Side-chain swaps in a minibinder against a bacterial SET domain methyltransferase

The starting design was a 64-residue minibinder that rested two helices against a bacterial SET domain-containing protein-lysine N-methyltransferase and ran its C-terminal tail alongside the target's strands. All structures and binding effects described here were computed, and none should be taken as an experimental result.

Target sequence: MTTSTNKIDALESDYLYTNQSQIPESGNGLFTAIDLYEGETISVFKGEILTDQEAKKRAEKGIDNYFISLLDGSIMDSMSVSCFAKYANDAKGSSNSNFKNNAKITLDDDDNVCIEAIRDIDANEEIFCGYGKRYWAKHG

Starting binder sequence: NFTVENFDDYTPKQQEHLLKLVDYFRRKEEEEGFDSEEEYESAEERFYDIVEDIRTGEITIATP

Structure prediction before any mutation:
């Protein structure tokens, strides 16, 4: 096992692609075109930093599916921002699935929210990461 | 009110995040306040959820 937590030396568009998810009725999923190794940063989330008032309004309308609580207390919303990371599904999203999460949502070395591999991932596997129990309690 | 138990047991990196988090919620309370007990309880729940994310190093897709 390497101890590397380094970013992949390429643009995300060079090694990530979207395709129909293996999870039924989940739309697109996120896939890798290359072998990935445990600890690598796969993709970085991008989003809009919301005020508490804006976050409350969107939550009341039920459009908070892509909210991320940042560690400083603010909320980032990735819904309307183009990035690969938001296409990664949670394997828990399939009630009878044999799929298992192979990644996690964490911070990279620059404190950006990212998807990190928790095991080696072969080329052309779908990337799955956990959204957390709180997400599923509200949206599940 | 937005306190972290066993602060010294966290790593220096975690302590840095916890301090920013505590500052955020205490400043919100001091400068804006909360309009209801329900709003305060919701903020408190969210605060401790983020403390748990700091402890585990895993970030949860959240709801307000």
């Amino acid at each position: 096992m390497t101890t590397s937590t380094n970013k992949i030396d390429a643009l995300e568009s060079d090694y990530l692609y979207t395709n129909q998810s293996q999870i039924p009725e989940s739309g697109n999923g996120l896939f890798t075109a290359i072998d990935l190794y445990e600890g690598e940063t796969i993709s970085v989330f991008k989003g809009e930093i919301l005020t508490d008032q804006e976050a409350k309004k969107r939550a009341e309308k039920g459009i908070d599916n892509y909210f991320i609580s940042l560690l400083d207390g603010s909320i980032m919303d990735s819904m309307s921002v183009s990035c690969f990371a938001k296409y990664a599904n949670d394997a828990k999203g399939s009630s009878n699935s044999n799929f298992k999460n192979n990644a996690k949502i964490t911070l990279d070395d620059d404190d950006n929210v990212c998807i990190e591999a928790i095991r080696d991932i072969d080329a052309n596997e779908e990337i799955f990461c956990g959204y957390g129990k709180r997400y599923w309690a509200k949206h599940g | 009110n937005f306190t972290v138990e066993n602060f010294d047991d966290y790593t220096p990196k975690q302590q840095e995040h916890l301090l920013k988090l505590v500052d955020y919620f205490r400043r919100k309370e001091e400068e804006e306040g909360f309009d209801s007990e329900e709003e305060y309880e919701s903020a408190e729940e969210r605060f401790y959820d983020i403390v748990e994310d700091i402890r585990t190093g895993e970030i949860t897709i959240a709801t307000p």

On the binder's first helix, Lys13 paired with target Asp111, while Tyr24 and Lys28 met target Asp52. Binder His17, along with Ile50 and Ile54 from the second helix, gathered around target Leu71. In the tail, Ile59, Ile61 and Ala62 made backbone hydrogen bonds to target Ile105, Tyr131 and Phe67, respectively. Each candidate was made from the baseline, meaning the best design so far, and compared with it.

The first candidate, Tyr24Phe, ranked about level with the starting design and was not kept. Removing the hydroxyl cost the hydrogen bond to target Asp52, but the ring stayed against target Asp72 and Gly73 and also reached Ser74. That hydrogen bond appeared dispensable.

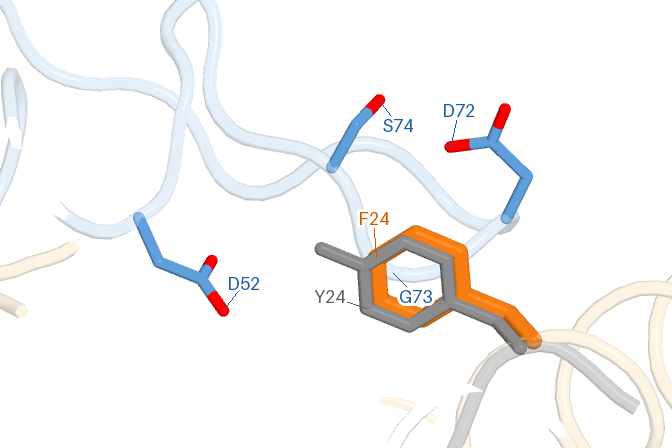
Tyr24Phe, with the old side chain in gray, the new one in orange, and target Asp52, Asp72, Gly73 and Ser74 in blue. In every panel, a dashed line is a polar contact in that particular model; the text goes by what most predictions agree on, which may be fewer bonds.

Pro64Val, at the tip of the tail, was predicted to be harmless but no help, so proline stayed. Valine still touched target Ala59 and traded target Asp64 for Phe67, apparently an even exchange.

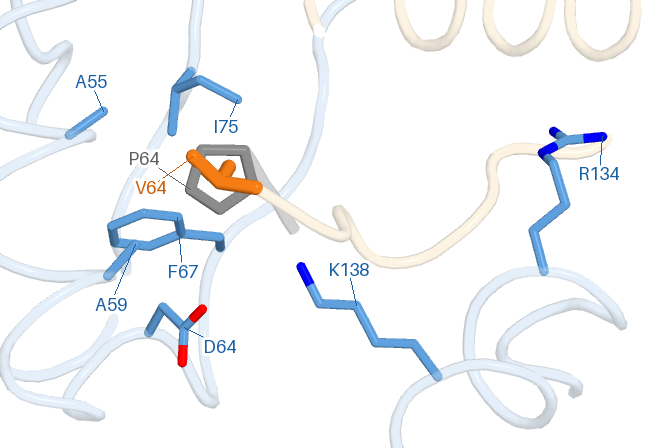
Pro64Val beside target Ala59, Asp64 and Phe67.

Ile61Val left predicted binding about the same and was set aside. The shorter side chain no longer reached target Ile68 or Ile105, but it retained the packing against target Tyr131 and Tyr135, and the backbone hydrogen bond held.

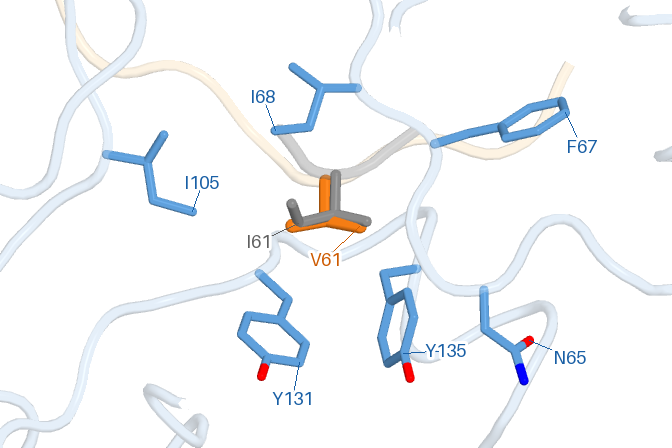
Ile61Val among target Ile68, Ile105, Tyr131 and Tyr135.

A candidate combining Asn1Ser and Ile61Tyr was predicted to bind better, and both swaps entered the baseline. Binder position 1 had no lasting target contact in either form. Tyr61 preserved the isoleucine's contacts and added target Tyr66, while binder Thr60 came against target Tyr131. A larger ring could suit these aromatic surroundings, but neither swap was tried alone, so the gain could not be assigned to one.

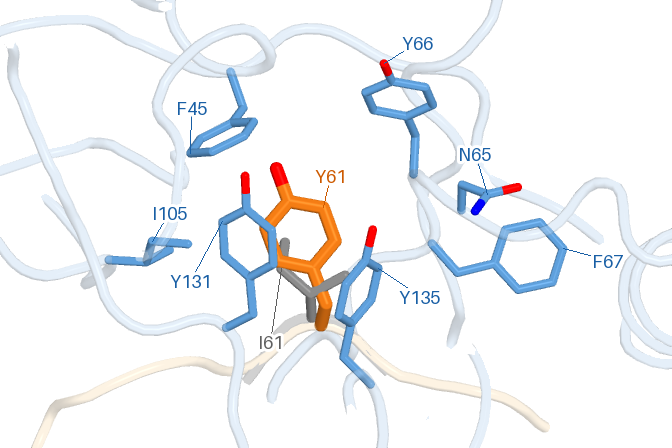
Ile61Tyr with target Tyr66, Ile105, Tyr131 and Tyr135.

Leu21Met, on the first helix, was predicted to weaken binding and was dropped. Leucine had only grazed target Leu71, Asp72 and Gly73, whereas methionine lay firmly against Leu71 and Asp72. The added contact did not explain the loss.

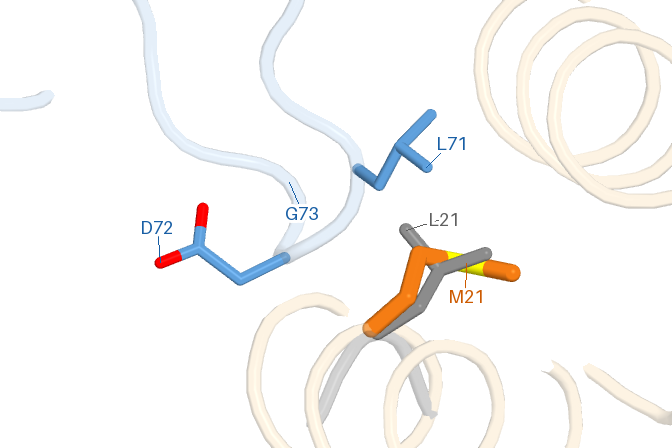
Leu21Met next to target Leu71, Asp72 and Gly73.

With Tyr24Asn, the design ranked about the same, and the baseline stood. Asparagine gave up the hydrogen bond to target Asp52 and the ring's contact with target Gly73 and Ser74, bonding instead to the backbone of target Asp72. The position did not seem to require an aromatic ring.

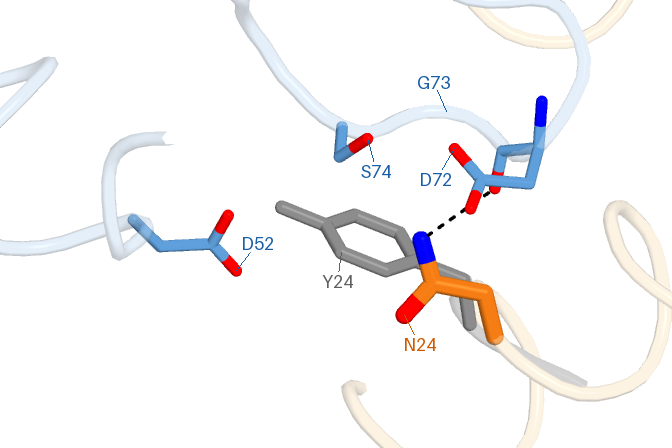
Tyr24Asn near target Asp52, Asp72, Gly73 and Ser74.

Tyr61Glu made little difference to predicted binding and was not carried forward. The tyrosine's hydrophobic contacts and its backbone bond to target Tyr131 disappeared, and glutamate bonded through its backbone to target Ser69. Elsewhere, binder Glu45 gained a salt bridge to target Arg134, and binder Ile59 left target Leu71. The rearranged interface may have compensated for the missing ring, which cautions against treating that ring as essential.

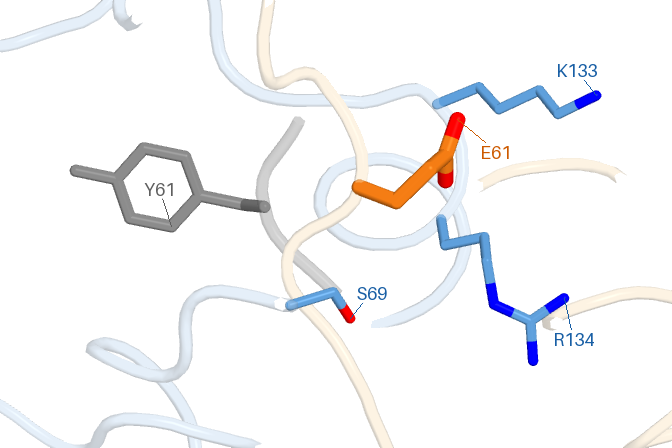
Tyr61Glu with target Ser69, Lys133 and Arg134, the old binder laid onto the new pose.

The Ile59Lys candidate was expected to be a weaker binder, so isoleucine remained. It had nestled among target Leu71, Ile105, Thr106, Leu107 and Val113. Lysine kept the backbone pairing with target Ile105 and added a hydrogen bond to the backbone of target Ser69, but lost both leucines. A charged, flexible chain was probably a poor substitute for a branched hydrocarbon in this largely nonpolar patch.

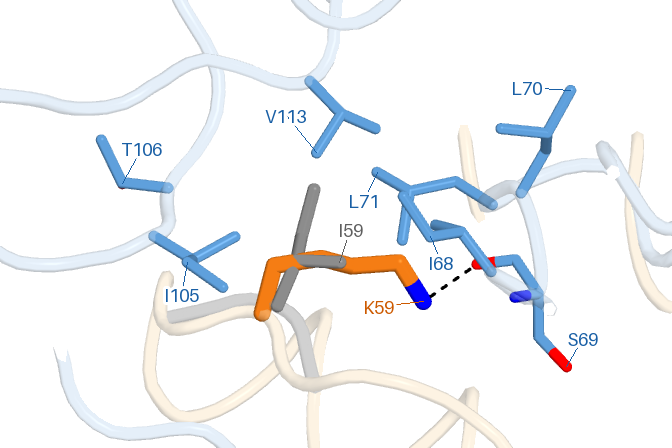
Ile59Lys among target Ser69, Leu71, Ile105, Thr106 and Val113.

Thr60Gln was predicted to be neutral and was not adopted. Threonine had paired its backbone with target Ser69 and touched target Tyr131 and Gly132. The longer glutamine lay against target Gly132 and Arg134 and bonded to the backbone of Lys133, seemingly replacing what it gave up.

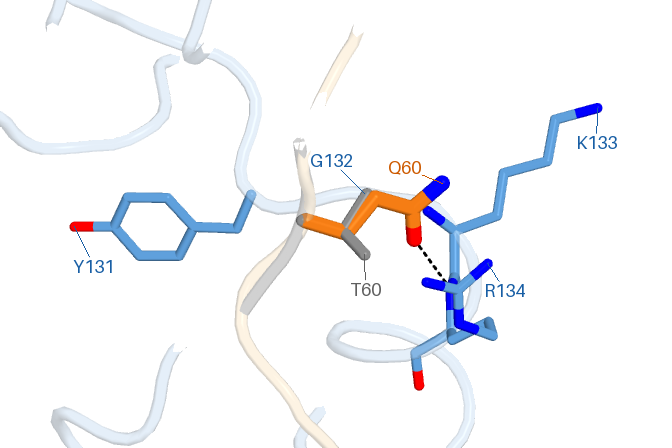
Thr60Gln alongside target Tyr131, Gly132, Lys133 and Arg134.

Arg46Tyr, on the second helix, was predicted to strengthen binding and joined the baseline. Arginine had hydrogen-bonded to target Ser69 and the Gly73 backbone while touching Ile75. Tyrosine kept a bond to Ser69 and rested against both that residue and target Arg134, which binder Thr63 now touched too. The ring may have offered Arg134 a flat surface while removing a nearby positive charge.

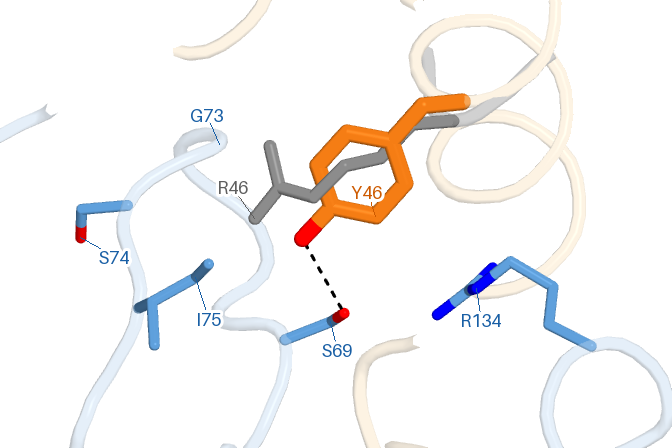
Arg46Tyr with target Ser69, Gly73, Ile75 and Arg134.

His17Phe ranked far lower and was discarded. On the first helix, histidine had leaned on target Leu71. The variant could not be placed reliably on the target, so there were no new contacts to interpret. A bulkier ring with no hydrogen-bonding atoms may have fitted poorly.

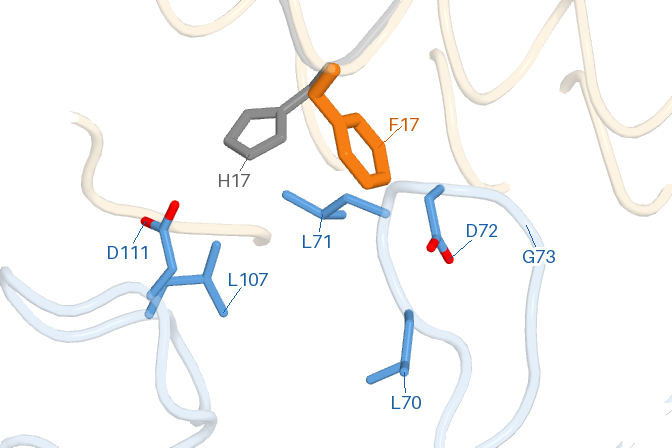
His17Phe laid onto the earlier design's pose, near target Leu71, Leu107 and Asp111.

The Tyr46Lys candidate was predicted to bind worse, and tyrosine stayed. Lysine made no consistent target contact, forfeiting the bond to target Ser69 and the packing against Arg134. Its flexibility and its positive charge near that arginine could both have contributed.

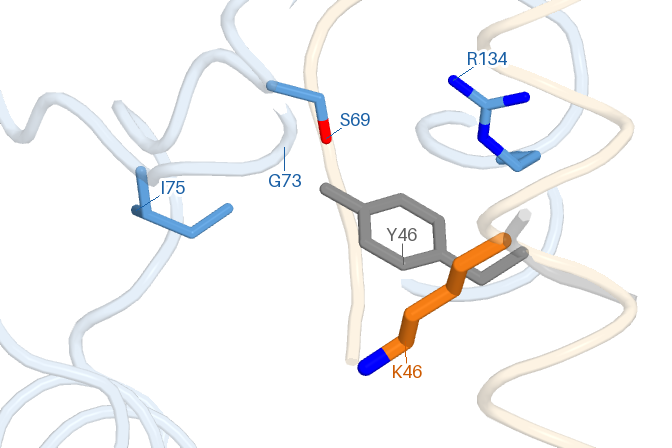
Tyr46Lys beside target Ser69, Gly73 and Arg134.

Phe25Asp, on the first helix, was predicted to be very harmful and was rejected. Phenylalanine had only brushed target Gly73, yet the variant had no dependable bound arrangement. So slight a contact could not account for this. The ring may have supported the binder's own fold, a role ill suited to aspartate, which is charged and forms helices poorly.

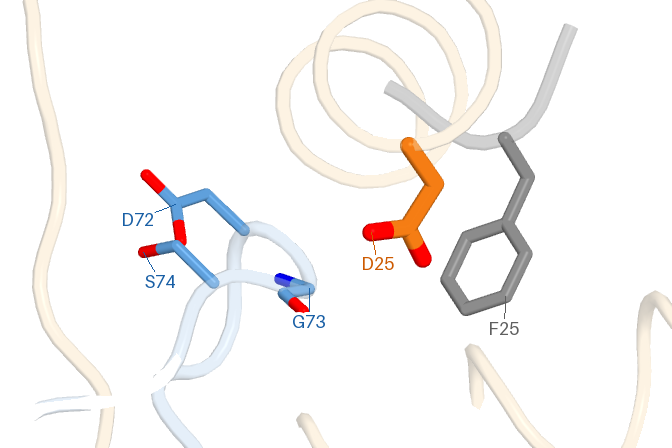
Phe25Asp laid onto the earlier design's pose, with target Asp72, Gly73 and Ser74.

With Tyr24Arg, the design ranked higher and became the baseline. Arginine still lay along target Gly73 and Ser74, and it replaced the hydrogen bond to target Asp52 with a salt bridge. Some packing elsewhere was lost, including that of binder Lys28 against Asp52. Since phenylalanine and asparagine had both matched tyrosine on earlier baselines, charge pairing was the likeliest source of the gain.

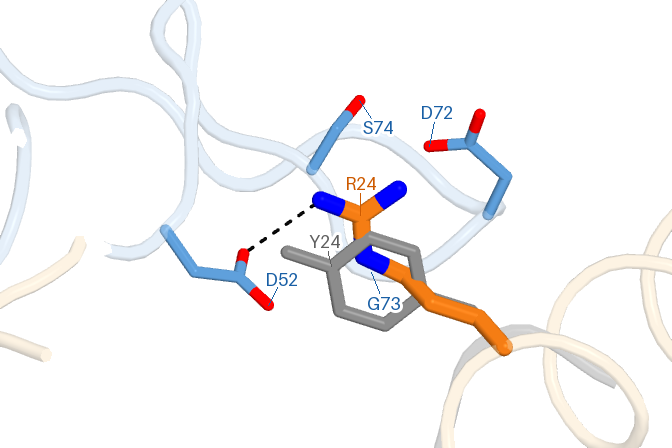
Tyr24Arg with target Asp52, Asp72, Gly73 and Ser74.

Ala62Gly, in the tail, was predicted to be helpful and was kept. The backbone pairing with target Phe67 persisted, and alanine's packing against target Ser69 gave way to a hydrogen bond from the glycine backbone. Binder Tyr46 also reached target Gly73 and binder Tyr61 reached target Phe45, although the tail's tip left target Lys138 and Ala59. Losing the methyl group may have let the tail settle closer to the target strand.

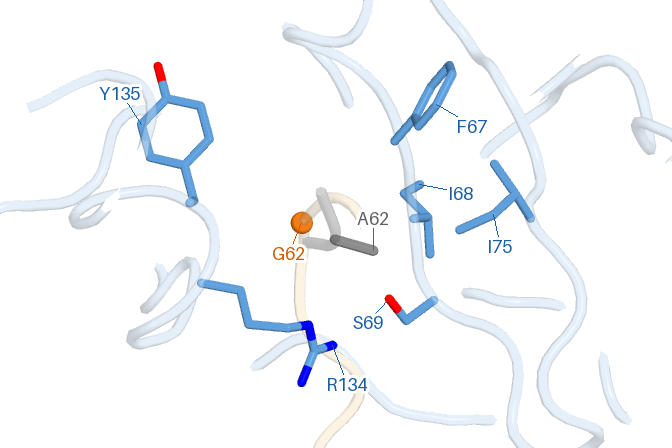
Ala62Gly alongside target Phe67, Ile68 and Ser69.

Tyr46Ile was predicted to weaken binding, leaving the baseline unchanged. Isoleucine lost the hydrogen bonds to target Ser69 and Gly73 and scarcely reached Arg134, while binder Tyr61 shifted from target Phe45, Tyr66 and Ile68 toward Asp64. Together with the arginine and lysine results, this suggested that position 46 benefited from tyrosine's ring and hydroxyl, beyond simply being uncharged.

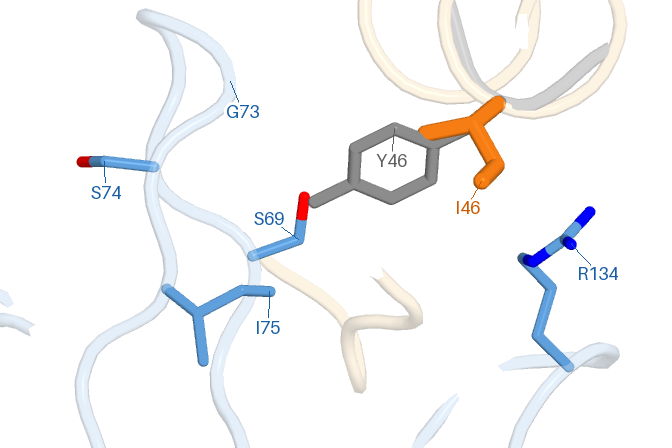
Tyr46Ile near target Ser69, Gly73 and Arg134.

The best design overall carried Asn1Ser, Tyr24Arg, Arg46Tyr, Ile61Tyr and Ala62Gly. It was predicted to bind far better than the starting design, and its interface was modelled with confidence.

Final binder sequence: SFTVENFDDYTPKQQEHLLKLVDRFRRKEEEEGFDSEEEYESAEEYFYDIVEDIRTGEITYGTP

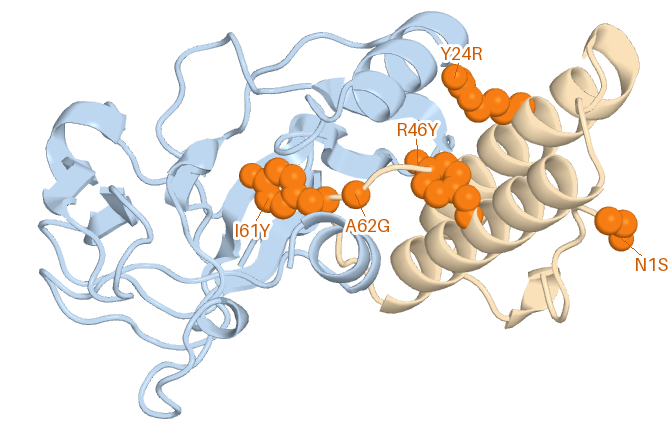
The whole final complex, with the target in pale blue, the binder in pale orange, and the side chains that differ from the start as orange spheres.

Against this target, the predictions favored a binder whose tail paired its backbone with target Ile105, Ser69, Tyr131 and Phe67, and whose helices set His17, Ile50 and Ile54 around target Leu71. The preferred binder residues were a branched hydrophobic one at 59 for the patch around target Ile105, an arginine at 24 facing target Asp52, a tyrosine at 46 spanning target Ser69, Gly73 and Arg134, and a glycine at 62 beside target Ser69. Tyrosine at 61 fitted among the target's aromatic residues, although it arrived with a second swap and glutamate ranked about as well. Binder positions 60 and 64 each tolerated the one swap tried.

The predictions disfavored lysine at binder position 59, lysine or isoleucine at 46, and methionine at 21. They went most strongly against phenylalanine at 17 and aspartate at 25, so they favored keeping both His17 and Phe25, even though the latter hardly met the target.